The starting design is a 112-residue nanobody modelled against an HTH HARE-type domain-containing protein from Mycoplasmopsis. The structures and the effect of each mutation are computed, not measured. Residues are numbered sequentially along each chain, not by an antibody scheme.

Target: MKESGGCMKTMLSIALEYISEKSKDGKNIKFNDIFKEIKANLNDKWVAEAENKNLDFKDLETNKKGELYRLLTVDSRFVHKGNNEWTIRNGFEINK

Starting design: EVQLVESGGGLVQAGGSLRLSCVASGIGANTDLMAWYRQPPGNERDWVATIVFGDPYYADSVKGRFTVSRDNAKNTLYLQMNSLEPEDTATYYCWDFLNEIWGQGTLVTVSS

Folding the sequences together gives this model.
């Protein structure tokens, strides 16, 4: 069990943490690098999900890429830059 | 070995319309996760629109003027561009997120 006490990492929380950390020096982050980080954190859950649903893992992974793209696009804390790169909106009052 | 071929670009007056096509071919081709980008002369590629399993998303600069769509039977992604402005002048590229490939581009020139 990863964390006693019920704390669970989500795709959104991993993306927020990763992009916030990696963009501190003004760099924009490639979509596929964000996806790699999310996969590194959630891969075991995704493998189990694919087995339970009798899905090809490649197809499930494709759906997860789509889900990530939707999250980045709809949440105004993320800013889409050119060349399929992303960053975090500056300040803590981004959506408020 | 997926290949993407854009077409439909050309010269158009401001306020006009164009429809771009991007045909995906080869083993593994599909239109599930694809996007349009554009590269204005002397600038980086900017995002324009994305389709995610049929759901469209747009850059703020093109919302309400551009419509992305697809025809699954033809493995073709479309970009309907209305109310064109000179600032829309660019080479338009389609991008396949799954195969990580770009098309060759189609030039759109919007004259004032």
């Amino acid at each position: 069990m990863k964390e006693s006490g019920g704390c669970m990492k989500t795709m959104l929380s991993i993306a927020l943490e990763y992009i916030s950390e990696k963009s501190k020096d003004g760099k924009n982050i490639k979509f596929n690098d964000i996806f790699k980080e999310i996969k590194a954190n959630l891969n075991d859950k995704w493998v189990a999900e694919a087995e339970n649903k009798n899905l090809d893992f490649k197809d499930l992974e494709t759906n997860k890429k789509g889900e990530l793209y939707r999250l980045l696009t709809v949440d105004s804390r993320f800013v889409h830059k050119g060349n399929n790169e992303w960053t975090i909106r500056n300040g803590f009052e981004i959506n408020k | 070995e997926v290949q993407l071929v854009e077409s439909g670009g050309g010269l158009v007056q401001a306020g006009g319309s164009l429809r771009l096509s991007c045909v995906a071919s080869g083993i593994g081709a599909n239109t599930d996760l694809m996007a349009w980008y554009r590269q204005p002369p002397g600038n980086e590629r900017d995002w324009v629109a994305t389709i995610v399993f049929g759901d469209p998303y747009y850059a703020d600069s093109v919302k309400g003027r551009f419509t992305v769509s697809r025809d699954n039977a033809k493995n073709t992604l479309y970009l309907q561009m209305n109310s064109l402005e000179p600032e829309d002048t660019a080479t338009y590229y389609c991008w396949d997120f799954l195969n990580e490939i770009w098309g060759q581009g189609t030039l759109v020139t919007v004259s004032s």

The binder's CDR2 lies along a helical stretch of the target, from Thr62 to Thr73, with CDR1 beside target Lys65 and Gly66. CDR3 reaches target Phe31, Asn32 and Tyr69, while the framework meets target His80 and the loop bearing Asn83 and Asn84. Each mutant is made from the best design so far, the current lead, and compared with it.

Q: With Leu98 to Phe in CDR3, is predicted binding tightened or loosened?

A: Seemingly neither. Leu98 rests against target Thr62, and the larger ring also reaches target Lys58, with no evident benefit. Leu stays.

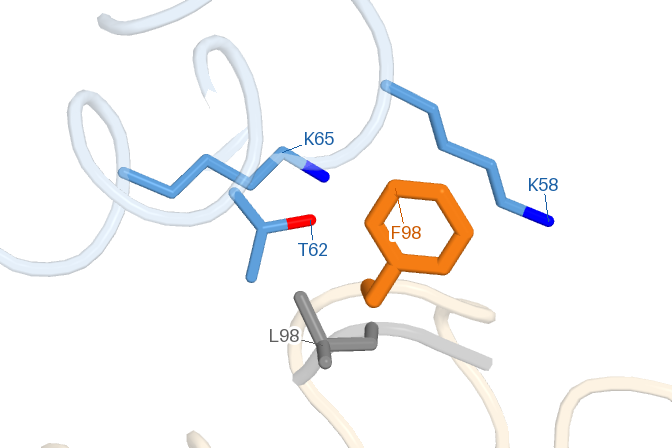
Leu98 to Phe near target Lys58, Thr62 and Lys65, with the old side chain gray, the new one orange and target residues blue. Dashes in these pictures mark polar contacts in a single prediction; the description keeps to bonds found in a majority of the models.

Q: What would you expect Tyr57 to Phe, in CDR2, to do to binding strength?

A: Probably nothing. Phe gives up the hydrogen bond to target Arg70, but still lies against Arg70 and Thr73 and adds target Tyr69. The hydroxyl seems dispensable here. Tyr stays.

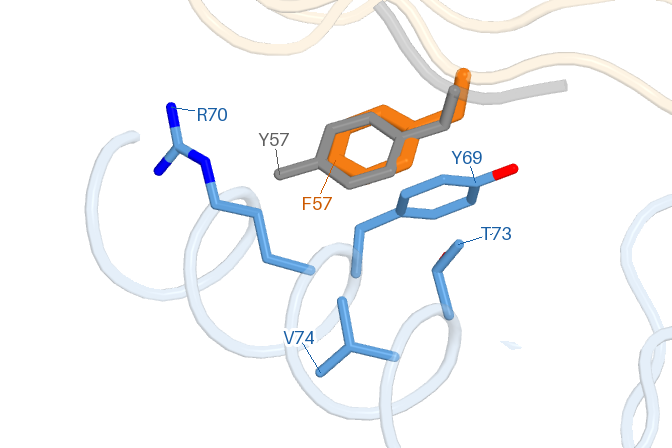
Tyr57 to Phe near target Tyr69, Arg70, Thr73 and Val74.

Q: Does Phe97 to Ile, in CDR3, make a better or a worse binder?

A: Neither; it is predicted to stay comparable. Ile keeps the contacts with target Phe31 and Tyr69 and loses the one with Asn84. A smaller hydrophobic group appears sufficient, but the current lead is unchanged.

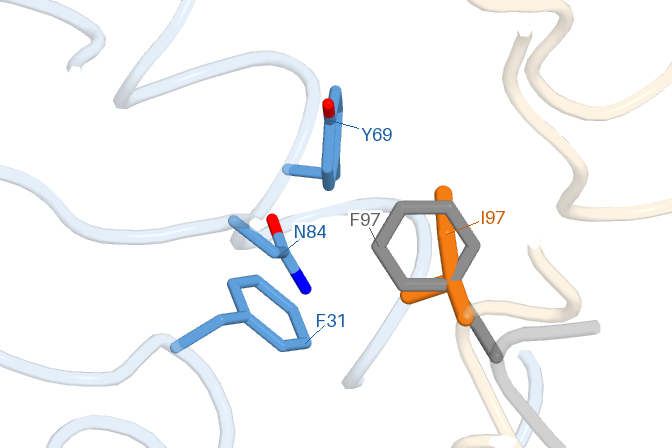
Phe97 to Ile near target Phe31, Tyr69 and Asn84.

Q: With Thr50 to Met in CDR2, would the binder hold on more firmly?

A: Yes, more firmly, in the prediction. Thr50 touches and hydrogen-bonds to target Tyr69, whereas Met lies against target Arg70 and Thr73, and the pose shifts. Binder Trp47 trades target His80 for Thr73 and Val74, and binder Trp95 meets target Asn84. Binder Leu33 and Tyr37 lose their packing against target Lys65 and Asn84, respectively.

The long, flexible side chain may let the binder settle better against the helix. This mutant becomes the current lead.

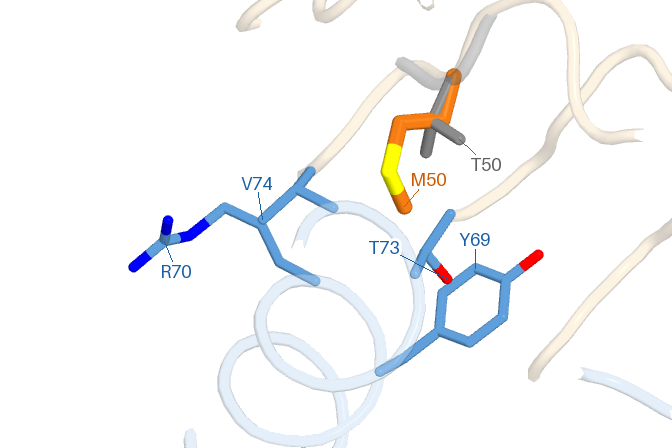
Thr50 to Met near target Tyr69, Arg70, Thr73 and Val74, with the old binder laid onto the new pose.

Q: Is binding preserved in the CDR2 mutant Phe53 to Ile?

A: No, predicted binding is reduced. Phe53 covers target Thr62 and Asn63, while Ile only grazes Asn63. It may give up that surface with nothing in exchange. Phe stays.

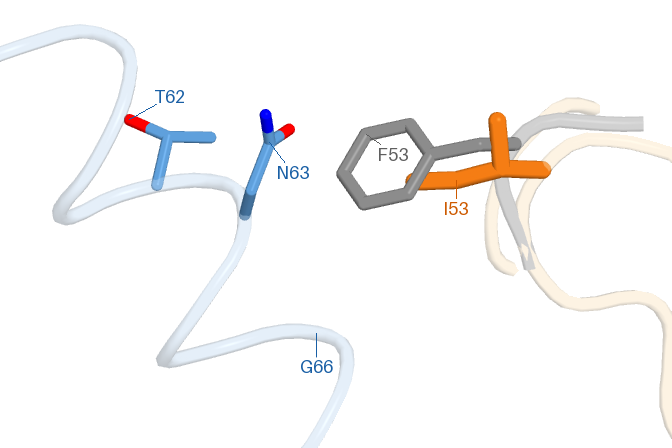
Phe53 to Ile near target Thr62, Asn63 and Gly66.

Q: With Leu33 to Glu in CDR1, is predicted binding tightened or loosened?

A: Greatly loosened, by the look of it. Leu33 sits against target Gly66 and Tyr69, and the mutant cannot be placed reliably. Glycine leaves a shallow patch on the helix, where burying a charge would probably be costly. Leu stays.

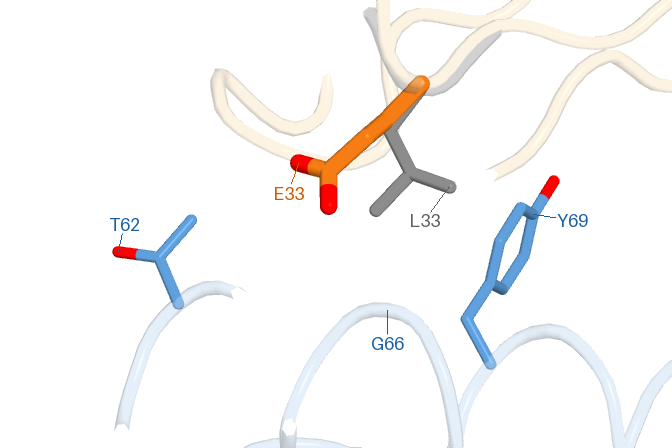
Leu33 to Glu near target Thr62, Gly66 and Tyr69, with the mutant laid onto the current lead's pose.

Q: What effect would you expect from Phe53 to Tyr?

A: Probably none. Phe's packing against target Thr62 and Asn63 gives way to light contact with those two and Gly66. Since Ile also makes only light contact, packing alone does not explain the difference between them. Phe stays.

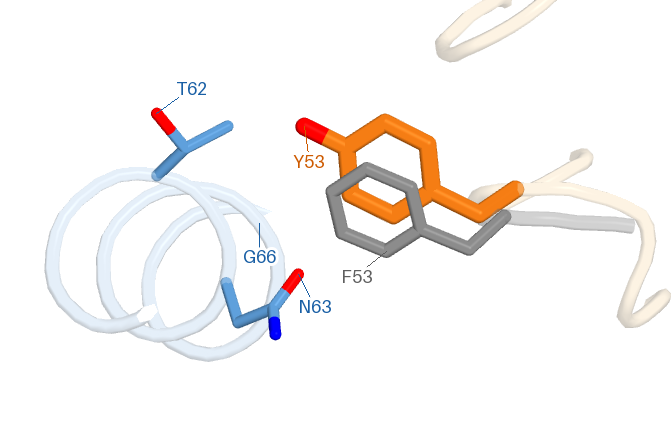
Phe53 to Tyr near target Thr62, Asn63 and Gly66.

Q: Is the Met50 to Trp mutant a better or a worse binder?

A: A far worse one, as modelled. Met fits against target Arg70 and Thr73, but with Trp no dependable pose emerges. The rigid double ring is probably too bulky for this space. Met stays.

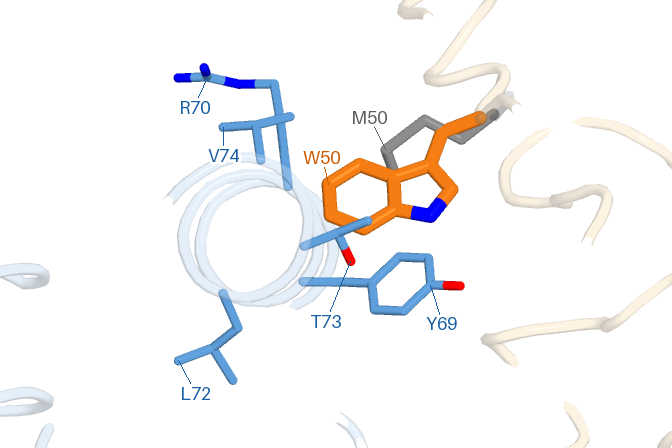
Met50 to Trp near target Tyr69, Arg70, Leu72, Thr73 and Val74, with the mutant laid onto the current lead's pose.

Q: With Met50 in place, would Phe97 to Ile give a firmer hold?

A: Yes, a firmer hold is predicted. Both residues touch target Tyr69, but Ile adds a backbone hydrogen bond with target Asn84. Binder Tyr37 gains a hydrogen bond to target Tyr69 and contact with His80, and binder Leu98 meets target Lys65.

The compact side chain may let CDR3 seat better in the shifted pose, so a mutation that is neutral in one setting can help in another. This mutant becomes the current lead.

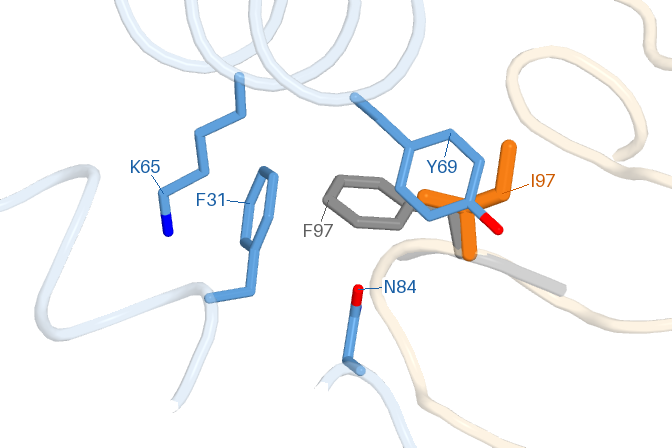
Phe97 to Ile near target Phe31, Lys65, Tyr69 and Asn84.

Q: Does Leu33 to Val preserve binding?

A: No, it is predicted to fall. Leu lies against target Gly66, which the shorter Val scarcely reaches. Glycine has no side chain to close the gap, so the binder probably has to supply the length. Leu stays.

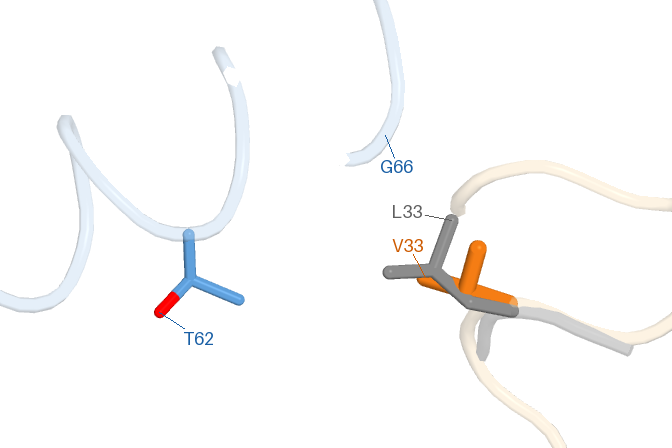
Leu33 to Val near target Thr62 and Gly66.

Q: Does Tyr57 to Ile tighten or loosen predicted binding?

A: It appears to loosen it. Both residues touch target Arg70, so the contacts alone give no reason. An aromatic face can attract arginine's positive charge, which Ile cannot do, and that may be the difference. Tyr stays.

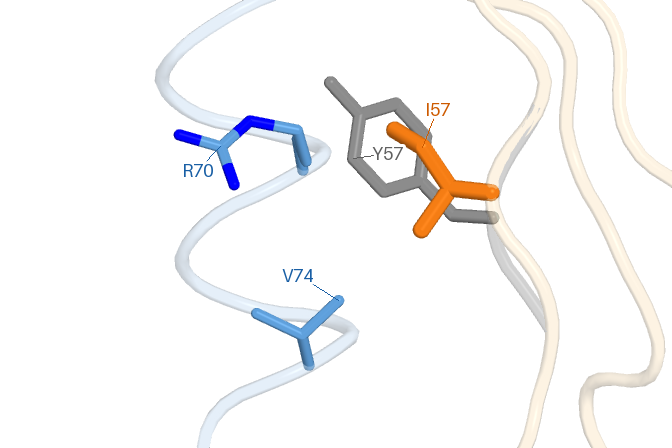
Tyr57 to Ile near target Arg70 and Val74.

Q: What would you expect Val52 to Ile, in CDR2, to do to binding?

A: Probably strengthen it. Target Gly66 is the partner before and after, so no new contact accounts for the gain. The extra carbon may fill the space over the glycine more snugly. This mutant becomes the current lead.

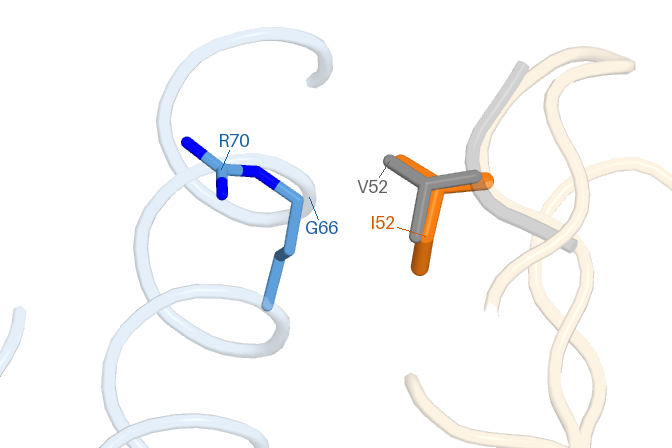
Val52 to Ile near target Gly66 and Arg70.

Q: Does Trp95 to Ser, in CDR3, make the binder better or worse?

A: Much worse, by prediction. Trp95 hydrogen-bonds to target Tyr69 and spans His80, Asn83 and Asn84, while Ser keeps no lasting contact. Hydrogen bonds from binder Ile97 and Glu100 to target Asn84, and from binder Trp102 to target Asn83, also disappear. The large ring seems to brace this whole region. Trp stays.

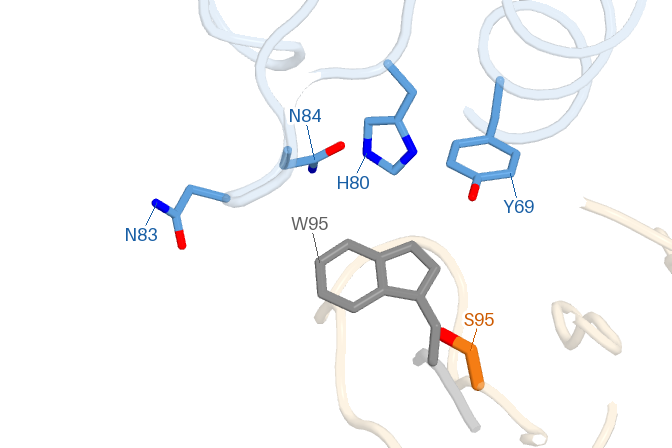
Trp95 to Ser near target Tyr69, His80, Asn83 and Asn84.

Q: Would Tyr57 to Gly make the binder hold on more firmly?

A: No, less firmly, as computed. With no side chain, position 57 loses touch with target Arg70. Binder Ile52 picks up contact with that arginine but apparently cannot replace the ring. Tyr stays.

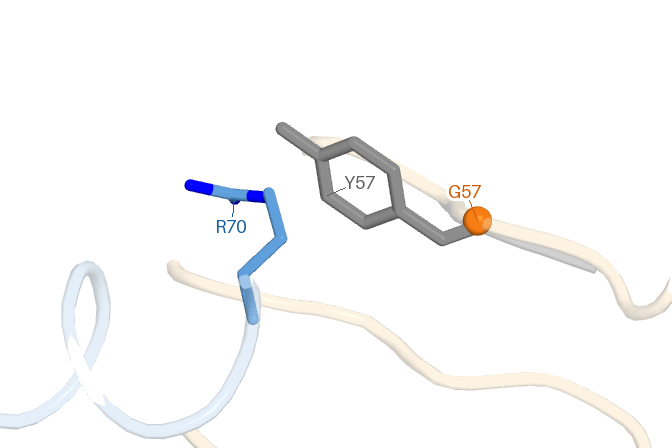
Tyr57 to Gly near target Arg70.

Q: Is binding preserved with Phe53 to Thr?

A: Yes, essentially preserved in the prediction. Thr loses target Thr62 but touches and hydrogen-bonds to Asn63. Binder Leu33 picks up target Thr62, while binder Tyr37 and Trp95 stop packing against target His80. The polar contact may offset the lost surface, an exchange unavailable to Ile. Phe stays.

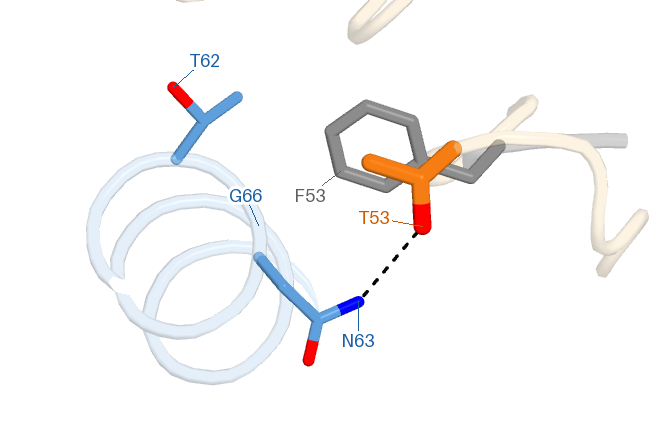
Phe53 to Thr near target Thr62, Asn63 and Gly66.

Q: With Tyr57 to Leu, is predicted binding tightened or loosened?

A: Loosened, it seems. Leu keeps the contact with target Arg70 and adds Val74, yet touching more residues apparently does not make up for the missing ring. Tyr stays.

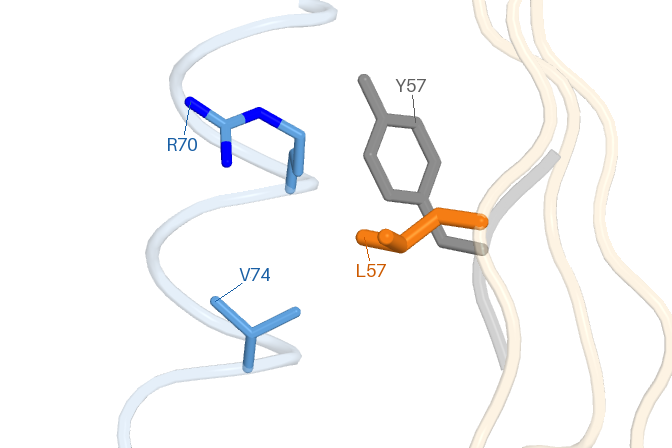
Tyr57 to Leu near target Arg70 and Val74.

Q: What would you expect Leu98 to Tyr to do to binding strength?

A: Probably weaken it sharply. Leu98 rests against target Lys65, but Tyr finds no stable partner, and binder Ile97 loses its backbone hydrogen bond with target Asn84. Since Phe is tolerated in the starting design, the cause could be the hydroxyl or a poorer fit for rings in this pose. Leu stays.

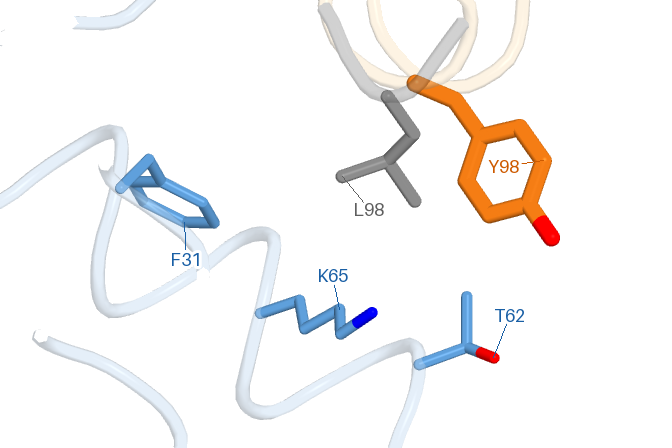
Leu98 to Tyr near target Phe31, Thr62 and Lys65.

Q: Does Ile97 to Leu give a better or a worse binder?

A: A far worse predicted binder. Leu still touches target Tyr69, but the backbone hydrogen bond with Asn84 goes, and binder Trp95 and Trp102 both lose target Asn83. Ile branches closer to the backbone than Leu or Phe, which may keep CDR3 in a shape that suits this pose. Ile stays.

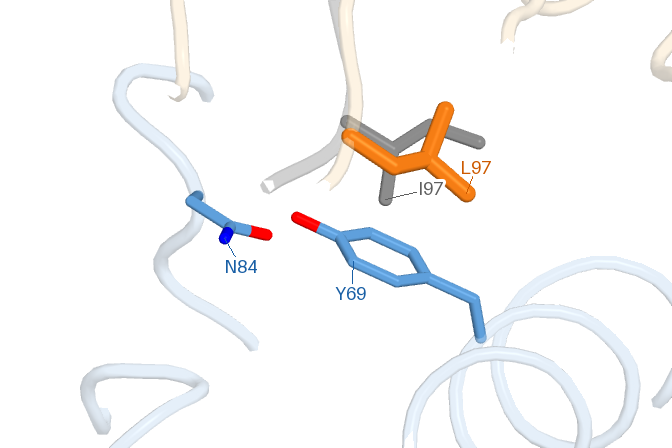
Ile97 to Leu near target Tyr69 and Asn84.

Q: Would the Tyr57 to Met mutant hold the target more firmly?

A: No, a weaker hold is predicted. Like Leu, Met keeps target Arg70 and reaches Val74, which again suggests that hydrophobic contact is no substitute for an aromatic face. Tyr stays.

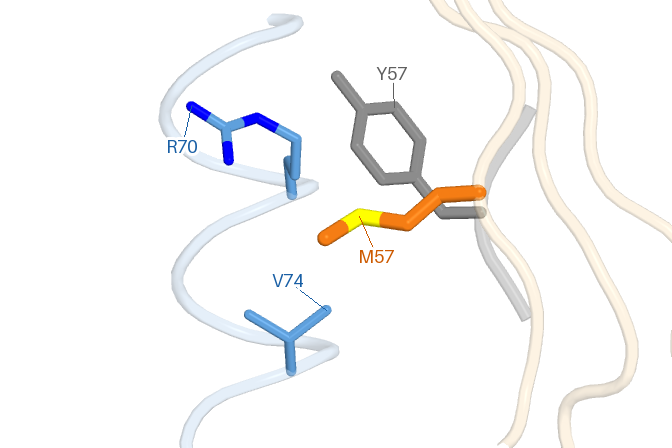
Tyr57 to Met near target Arg70 and Val74.

The best design overall carries Thr50 to Met, Val52 to Ile and Phe97 to Ile. It is predicted to bind far better than the starting design, and its interface is modelled with confidence.

Final design: EVQLVESGGGLVQAGGSLRLSCVASGIGANTDLMAWYRQPPGNERDWVAMIIFGDPYYADSVKGRFTVSRDNAKNTLYLQMNSLEPEDTATYYCWDILNEIWGQGTLVTVSS

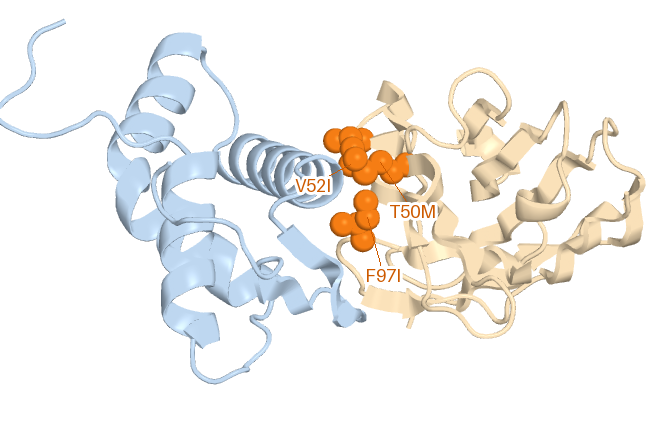
The whole final complex, with the target pale blue, the binder pale orange and the side chains that differ from the start as orange spheres.

Along the target's helix, the predictions favor hydrophobic side chains of well-matched size. Binder Leu33 and Ile52 cover target Gly66, and flexible Met50 lies against target Tyr69, Arg70 and Thr73. Binder position 57 does best with an aromatic ring against target Arg70. Position 53 is more forgiving, accepting Phe, Tyr or Thr beside target Asn63.

Across from the helix, they favor binder Trp95 bridging target Tyr69, His80, Asn83 and Asn84, with Ile97 supporting the backbone hydrogen bond to Asn84 and Leu98 against target Lys65. Binder Tyr37, Glu100 and Trp102 add hydrogen bonds, though no mutant tests them.

The choices to avoid in the binder, on these predictions, are a negative charge or a shorter side chain at 33, Trp at 50, Ile at 53, an aliphatic residue or Gly at 57, a small residue at 95, Leu at 97 and Tyr at 98.